The binder covers a largely hydrophobic surface of lipid A deacylase from Pseudoalteromonas, made up of a face of β-strands and the loops and helical segments beside it. It is a minibinder of 76 residues, with two helices lying against the target. All structures here, and every verdict on whether binding rises, falls or stays level, come from computation rather than measurement.

Target sequence: MRLVLFLLMLFVSTYSHASEVAVDYVMGEGDVKGLRLGYRPLHYSLADYGFGEGAYVYFELSTNYWEYGKPKRSDTTFAIALSPVLSVPLNEFAGKPVNFEFGIGMTYVSDTRFAGKDIGVHYQFEDRIGLSVNLNPSTKVGIRYLHYSNAGLSDHNPGLDFFNVFYVKRF

Starting binder: HEETEEEREERERRQRAALLVSIYFFLLLFFMPVLPAILEEYGGGMSEEEKKKVKEAFRDAVIEAIFVALKQIAEQ

Predicted complex (target, then binder):
């Protein structure tokens, strides 16, 4: 118990505690749509690792609501994810910083069947590739591609693919 | 067409490899920021140059894992 508490305190103390909230409009294969809410309480600069100035890792805790089908016959599911994400500055667009994002996280999906697919198990990896633009120091917008798969934990692993538009506010 | 035993064994091998890579990458990114604190607390016998080389090796591992993951996605 004391060792675990020490490691947790060490973990938290090494991160910058700038909070961000993200909202995504989710679009998926077929008639899939949804909403994602993300909370990013921890950030860590990677400048000392040689990724360049402005590179960092952040952690995102998200809740996801996905809907498939027409309004009267829709199928829905809920997902929670914890994802470490690498953000690396690329260049500028119209004078605004542009960043590349990549991450692999863990997801719990409430239903093992969704959008006509059997995803096998509740636990899925969340792979993300994205681009963000800093509109100002406290606001980002962007796009991201998300791929969910269980990486062979089950024989049923068709994968779920999403394209999201997101808005992020720093506090 | 039913999957042969050899085809099934190869599929299971690829799935296991993908699982291991995904877990490795998750843990690498999750614990990446703790490394400097560990080096500061317990790396007293290391030079600043040696500490820097450890951080750069970690960076290289992250970059390699990204390429492996992207290649696997592209091959699906």
């Amino acid at each position: 118990m004391r060792l675990v508490l020490f490691l947790l305190m060490l973990f938290v103390s090494t991160y910058s505690h700038a909070s961000e909230v993200a909202v995504d409009y989710v679009m998926g294969e077929g008639d899939v749509k949804g909403l994602r809410l993300g909370y990013r309480p921890l950030h860590y600069s990677l400048a000392d690792y040689g990724f360049g100035e402005g590179a960092y890792v952040y952690f995102e805790l998200s809740t996801n609501y996905w809907e498939y089908g027409k309004p009267k016959r829709s199928d829905t599911t809920f997902a929670i994810a914890l994802s470490p994400v690498l953000s690396v500055p690329l260049n500028e667009f119209a004078g605004k910083p542009v960043n590349f994002e990549f991450g692999i996280g863990m997801t719990y999906v409430s239903d093992t069947r969704f959008a006509g697919k059997d995803i096998g198990v509740h636990y899925q990896f969340e792979d993300r590739i994205g681009l963000s633009v800093n509109l100002n120091p406290s606001t980002k917008v962007g796009i991201r591609y998300l791929h969910y798969s269980n990486a062979g934990l089950s024989d049923h692993n068709p994968g779920l693919d999403f394209f999201n538009v997101f808005y992020v506010k720093r506090f | 067409h039913e999957e042969t035993e050899e085809e099934r064994e190869e599929r299971e091998r690829r799935q296991r490899a993908a699982l291991l890579v995904s877990i490795y990458f998750f843990l690498l990114l999750f614990f990446m920021p703790v490394l400097p604190a560990i080096l500061e607390e317990y790396g007293g016998g290391m030079s600043e140059e040696e500490k820097k080389k450890v951080k750069e090796a970690f960076r290289d591992a992250v970059i390699e894992a990204i390429f492996v993951a992207l290649k696997q996605i592209a091959e699906q």

Predicted affinity for the target after R59F is reduced. In the starting design, R59 on the binder's second helix rests against target G50 and F51. The mutant has no reliably modelled pose, so its contacts cannot explain the loss, and arginine stays.

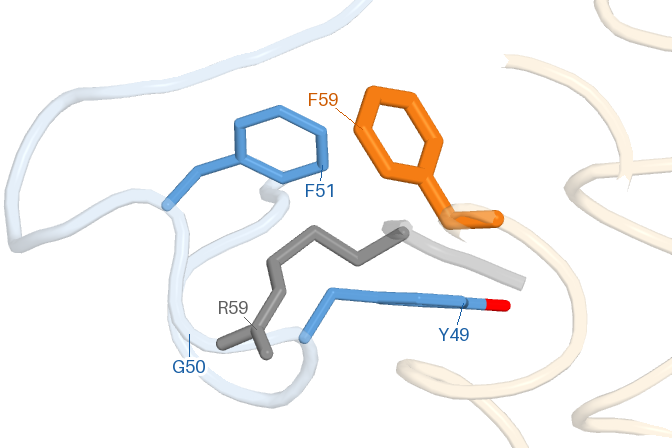
R59F laid onto the earlier design's pose, with the old side chain in gray, the new one in orange and target Y49, G50 and F51 in blue. Throughout, dashed lines are the polar contacts of just the one model drawn; the description keeps to bonds found in a majority of the models.

The F58K substitution is predicted to leave the binder less able to bind the target. F58, also on the second helix, lies against target Y49, and with lysine there no dependable pose emerges. A charged side chain is probably a poor partner for this ring. The starting design remains the best so far.

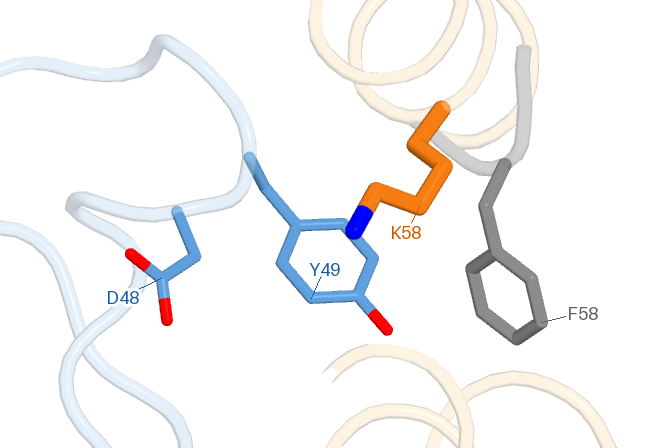
F58K beside target D48 and Y49.

Next to the best design so far, the V34F mutant is predicted to bind better. V34 on the first helix touches target L10, while phenylalanine reaches both L10 and F11. The larger ring plausibly covers more of this nonpolar target helix. V34F is carried forward.

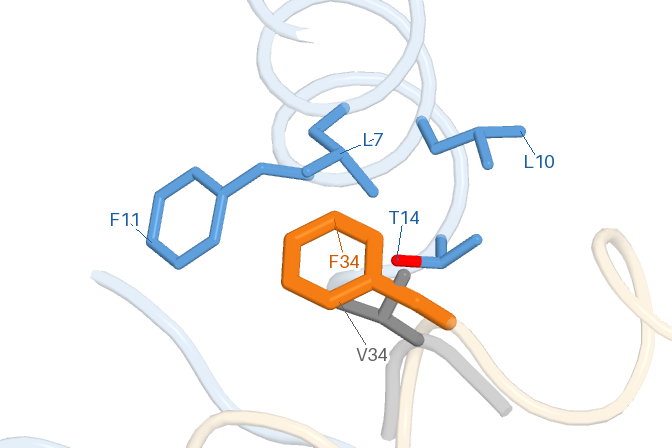
V34F with target L7, L10, F11 and T14.

L29F gives a binder expected to be looser than the best design so far, and is set aside. L29 on the first helix sits against target V57 and P84. Phenylalanine keeps P84 but trades V57 for L86, while binder F25 loses target G103 and binder Q76 loses target H147. The ring may be too bulky to let the helix settle on the strands.

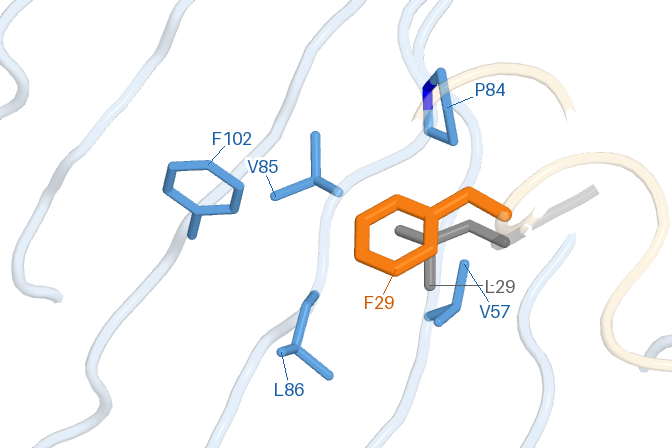
L29F among target V57, P84, V85, L86 and F102.

For the V62F mutant, computed affinity declines sharply. V62 on the second helix meets target F51, and the mutant cannot be placed on the target with confidence. The site may lack room for an aromatic ring, and valine is retained.

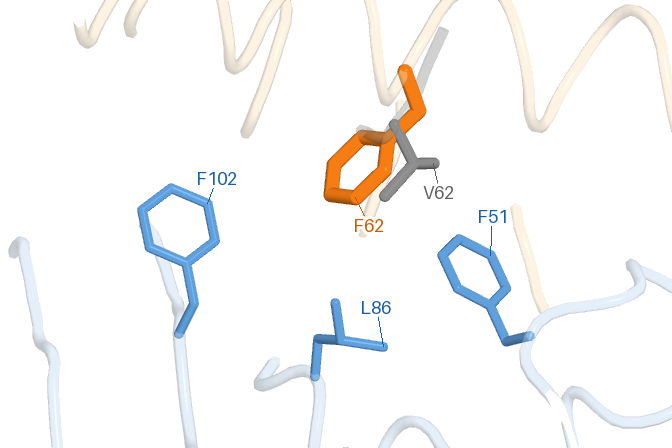
V62F with target F51, L86 and F102.

Predicted affinity after A69R is improved. A69 on the second helix touches only target F102. Arginine keeps that contact, extends to target I104 and forms a salt bridge with target D127, so its long stem and charged tip appear to suit a spot where nonpolar residues border an acid. Elsewhere, binder R11 gains target G152 and D155, while binder L19 loses target A151 and binder F26 loses target G105 and M106. A69R joins V34F in the best design so far.

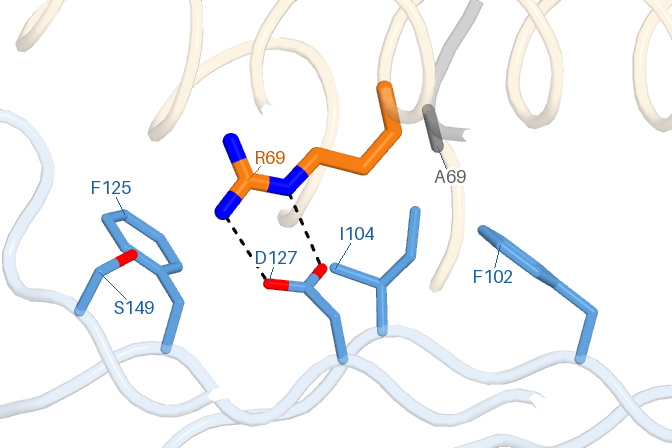
A69R with target F102, I104, F125, D127 and S149.

The I63V substitution is expected to leave the binder about as able to bind as before. I63 on the second helix leans on target F51, which the shorter valine only grazes. Binder R11 loses its contacts, while binder L19 and F26 regain target A151 and G105, respectively. The extra carbon of isoleucine seems to matter little, and the substitution is not kept.

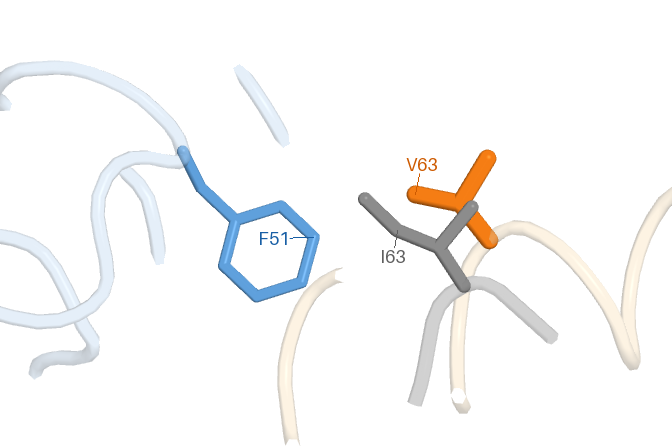
I63V beside target F51.

Compared with the best design so far, the R11K mutant is modelled as binding about equally well. R11 on the first helix hydrogen-bonds to the backbone of target G152 and lies against target D155, whereas lysine merely brushes D155. These loop contacts therefore look dispensable, though arginine stays in place.

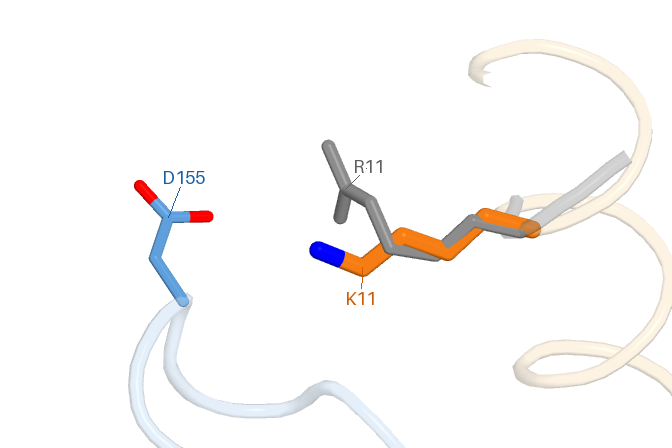
R11K near target D155, with the old binder laid onto the new pose.

F58I yields a binder predicted to be on par with the best design so far, and is not adopted. Isoleucine meets target Y49 as phenylalanine does. Binder R11 loses its loop contacts, while binder M32 gains target Y44 and binder L70 gains target I129. Taken with F58K, which is made in an earlier background, this suggests that nonpolar character matters more here than aromaticity.

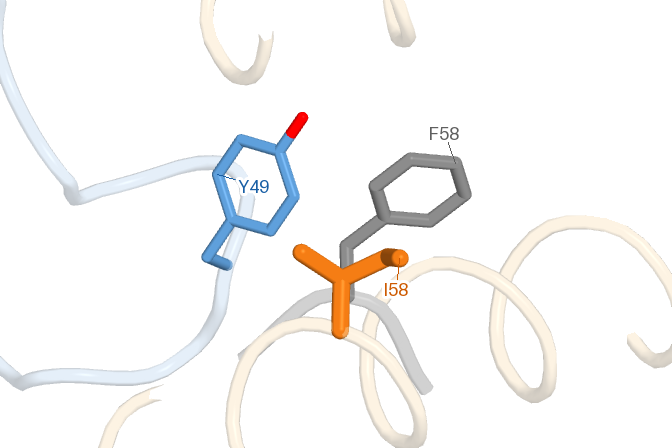
F58I beside target Y49.

For R59F, now made alongside V34F and A69R, computed affinity improves. Arginine contacts target G50 and F51, while phenylalanine contacts F51 alone, and the binder shifts on the target. Binder L19 gains target A151 and L153, binder F26 gains target I104, and binder R11 leaves the target loop. Since the same substitution lowers predicted binding in the starting design, any benefit from pairing the rings apparently depends on the rest of the interface. R59F is carried forward.

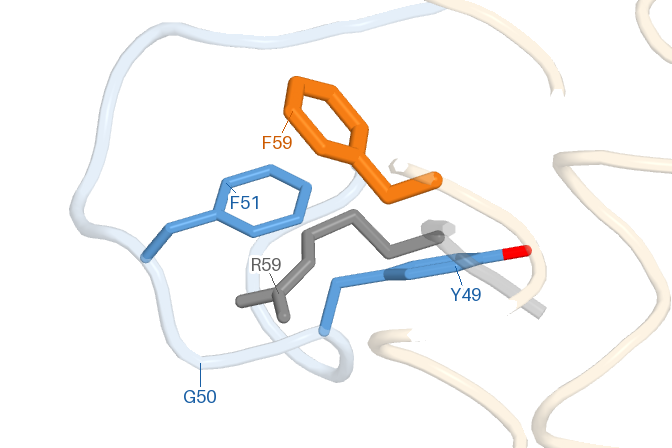
R59F with target Y49, G50 and F51.

Modelled affinity after I66K is reduced. I66 on the second helix lies against target F102, as does the lysine, but binder F30 loses target F11 and binder F34 loses target Y44. A charge on this nonpolar patch probably costs more than the contacts gained elsewhere return. Isoleucine is retained.

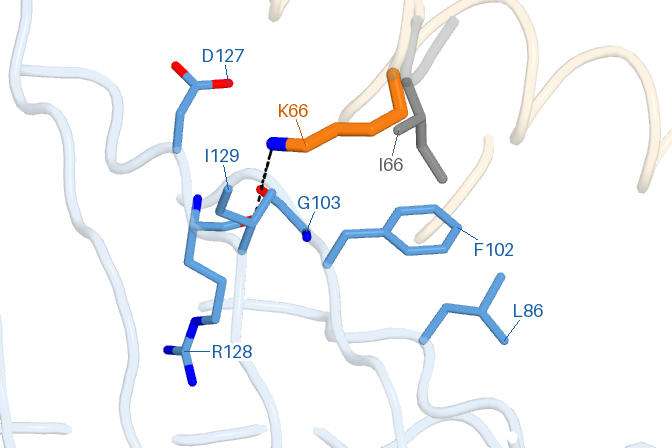
I66K among target L86, F102, G103, D127, R128 and I129.

The I38M substitution is predicted to leave binding much as it is. I38 on the first helix skims target F6 and L7. Methionine makes fuller contact with F6, but binder F30 loses target F11. The two effects may cancel, and the substitution is not kept.

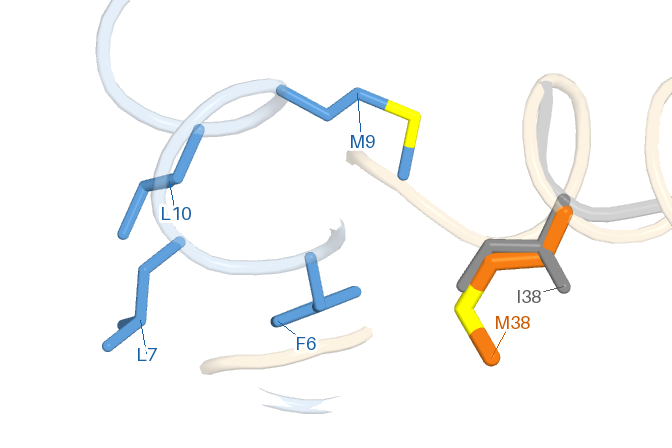
I38M with target F6, L7, M9 and L10.

Next to the best design so far, the F26L mutant is predicted to bind worse. F26 on the first helix spreads over target P84, I104, G105 and M106, of which leucine reaches only P84 and M106. Other contacts rearrange too, with binder L29 losing target G103. A broad ring likely fills the hollow over target G105, which has no side chain, better than leucine can. Phenylalanine stays.

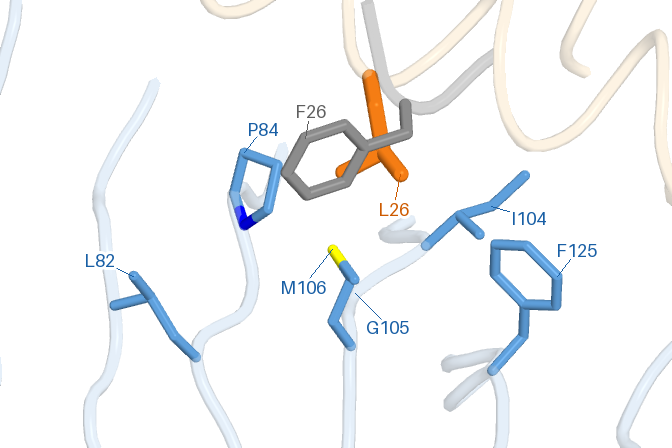
F26L among target L82, P84, I104, G105, M106 and F125.

Y42F gives a binder expected to roughly match the best design so far. At this first-helix position either ring rests on target F6, which suggests that the hydroxyl contributes little. Tyrosine is retained.

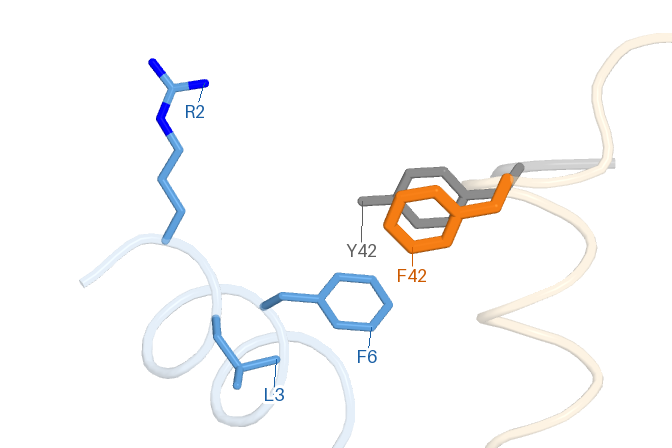
Y42F with target R2, L3 and F6.

For the L29D mutant, computed affinity falls steeply. In the best design so far, L29 contacts target P84 and G103, and with aspartate no trustworthy pose is found. Burying a carboxylate against this nonpolar surface is probably very costly. Leucine stays, apparently suiting the site in both size and polarity.

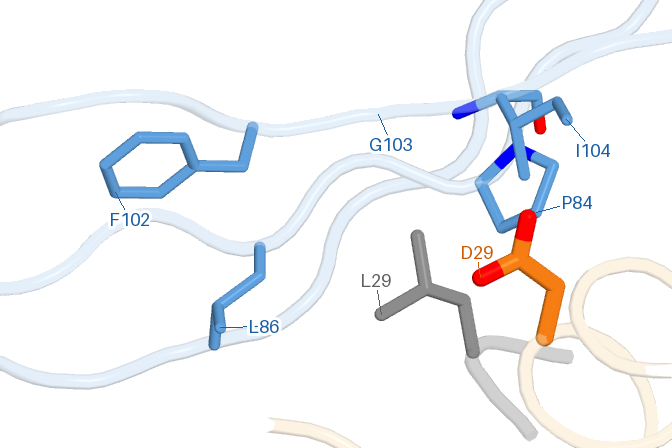
L29D laid onto the earlier design's pose, with target P84, L86, F102, G103 and I104.

Predicted affinity after E41L is essentially unchanged. E41 on the first helix lies against target F6, whereas leucine finds no consistent partner and binder A37 loses target L10. These contacts at the edge of the interface seem to carry little weight, and the substitution is not adopted.

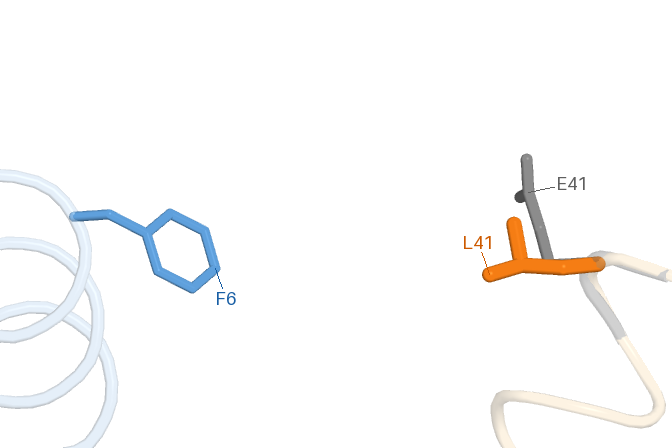
E41L near target F6.

The best design overall combines V34F, R59F and A69R. It ranks far above the starting design in predicted binding, and its interface is modelled with confidence.

Final binder: HEETEEEREERERRQRAALLVSIYFFLLLFFMPFLPAILEEYGGGMSEEEKKKVKEAFFDAVIEAIFVRLKQIAEQ

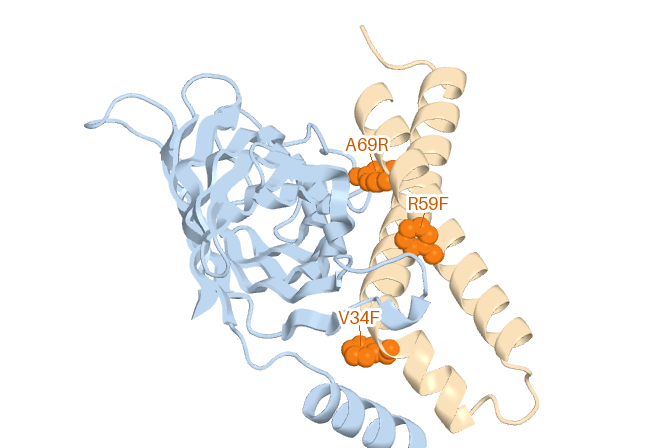
The final complex, with the target in pale blue, the binder in pale orange and the side chains changed by V34F, R59F and A69R as orange spheres.

The predictions favor a binder whose first helix presents a continuous nonpolar face to this target. At its center are an aromatic ring at binder position 26, over target P84 and I104 to M106, and a leucine at 29, beside target P84 and G103. A phenylalanine at 34 extends that face to target L10 and F11. On the second helix, they favor a nonpolar residue at 58, a compact valine at 62, isoleucine at 66 against target F102, and arginine at 69 to pair with target D127. Phenylalanine at 59, against target F51, is favored in the design that already carries F34 and R69, but not in the starting one.

Binder positions 11, 38, 41, 42 and 63 tolerate the substitutions tried, with no clear predicted gain. The predictions disfavor aspartate at 29 and lysine at 58 or 66, all charges on nonpolar surface, as well as bulky rings at 29 or 62 and the smaller leucine at 26.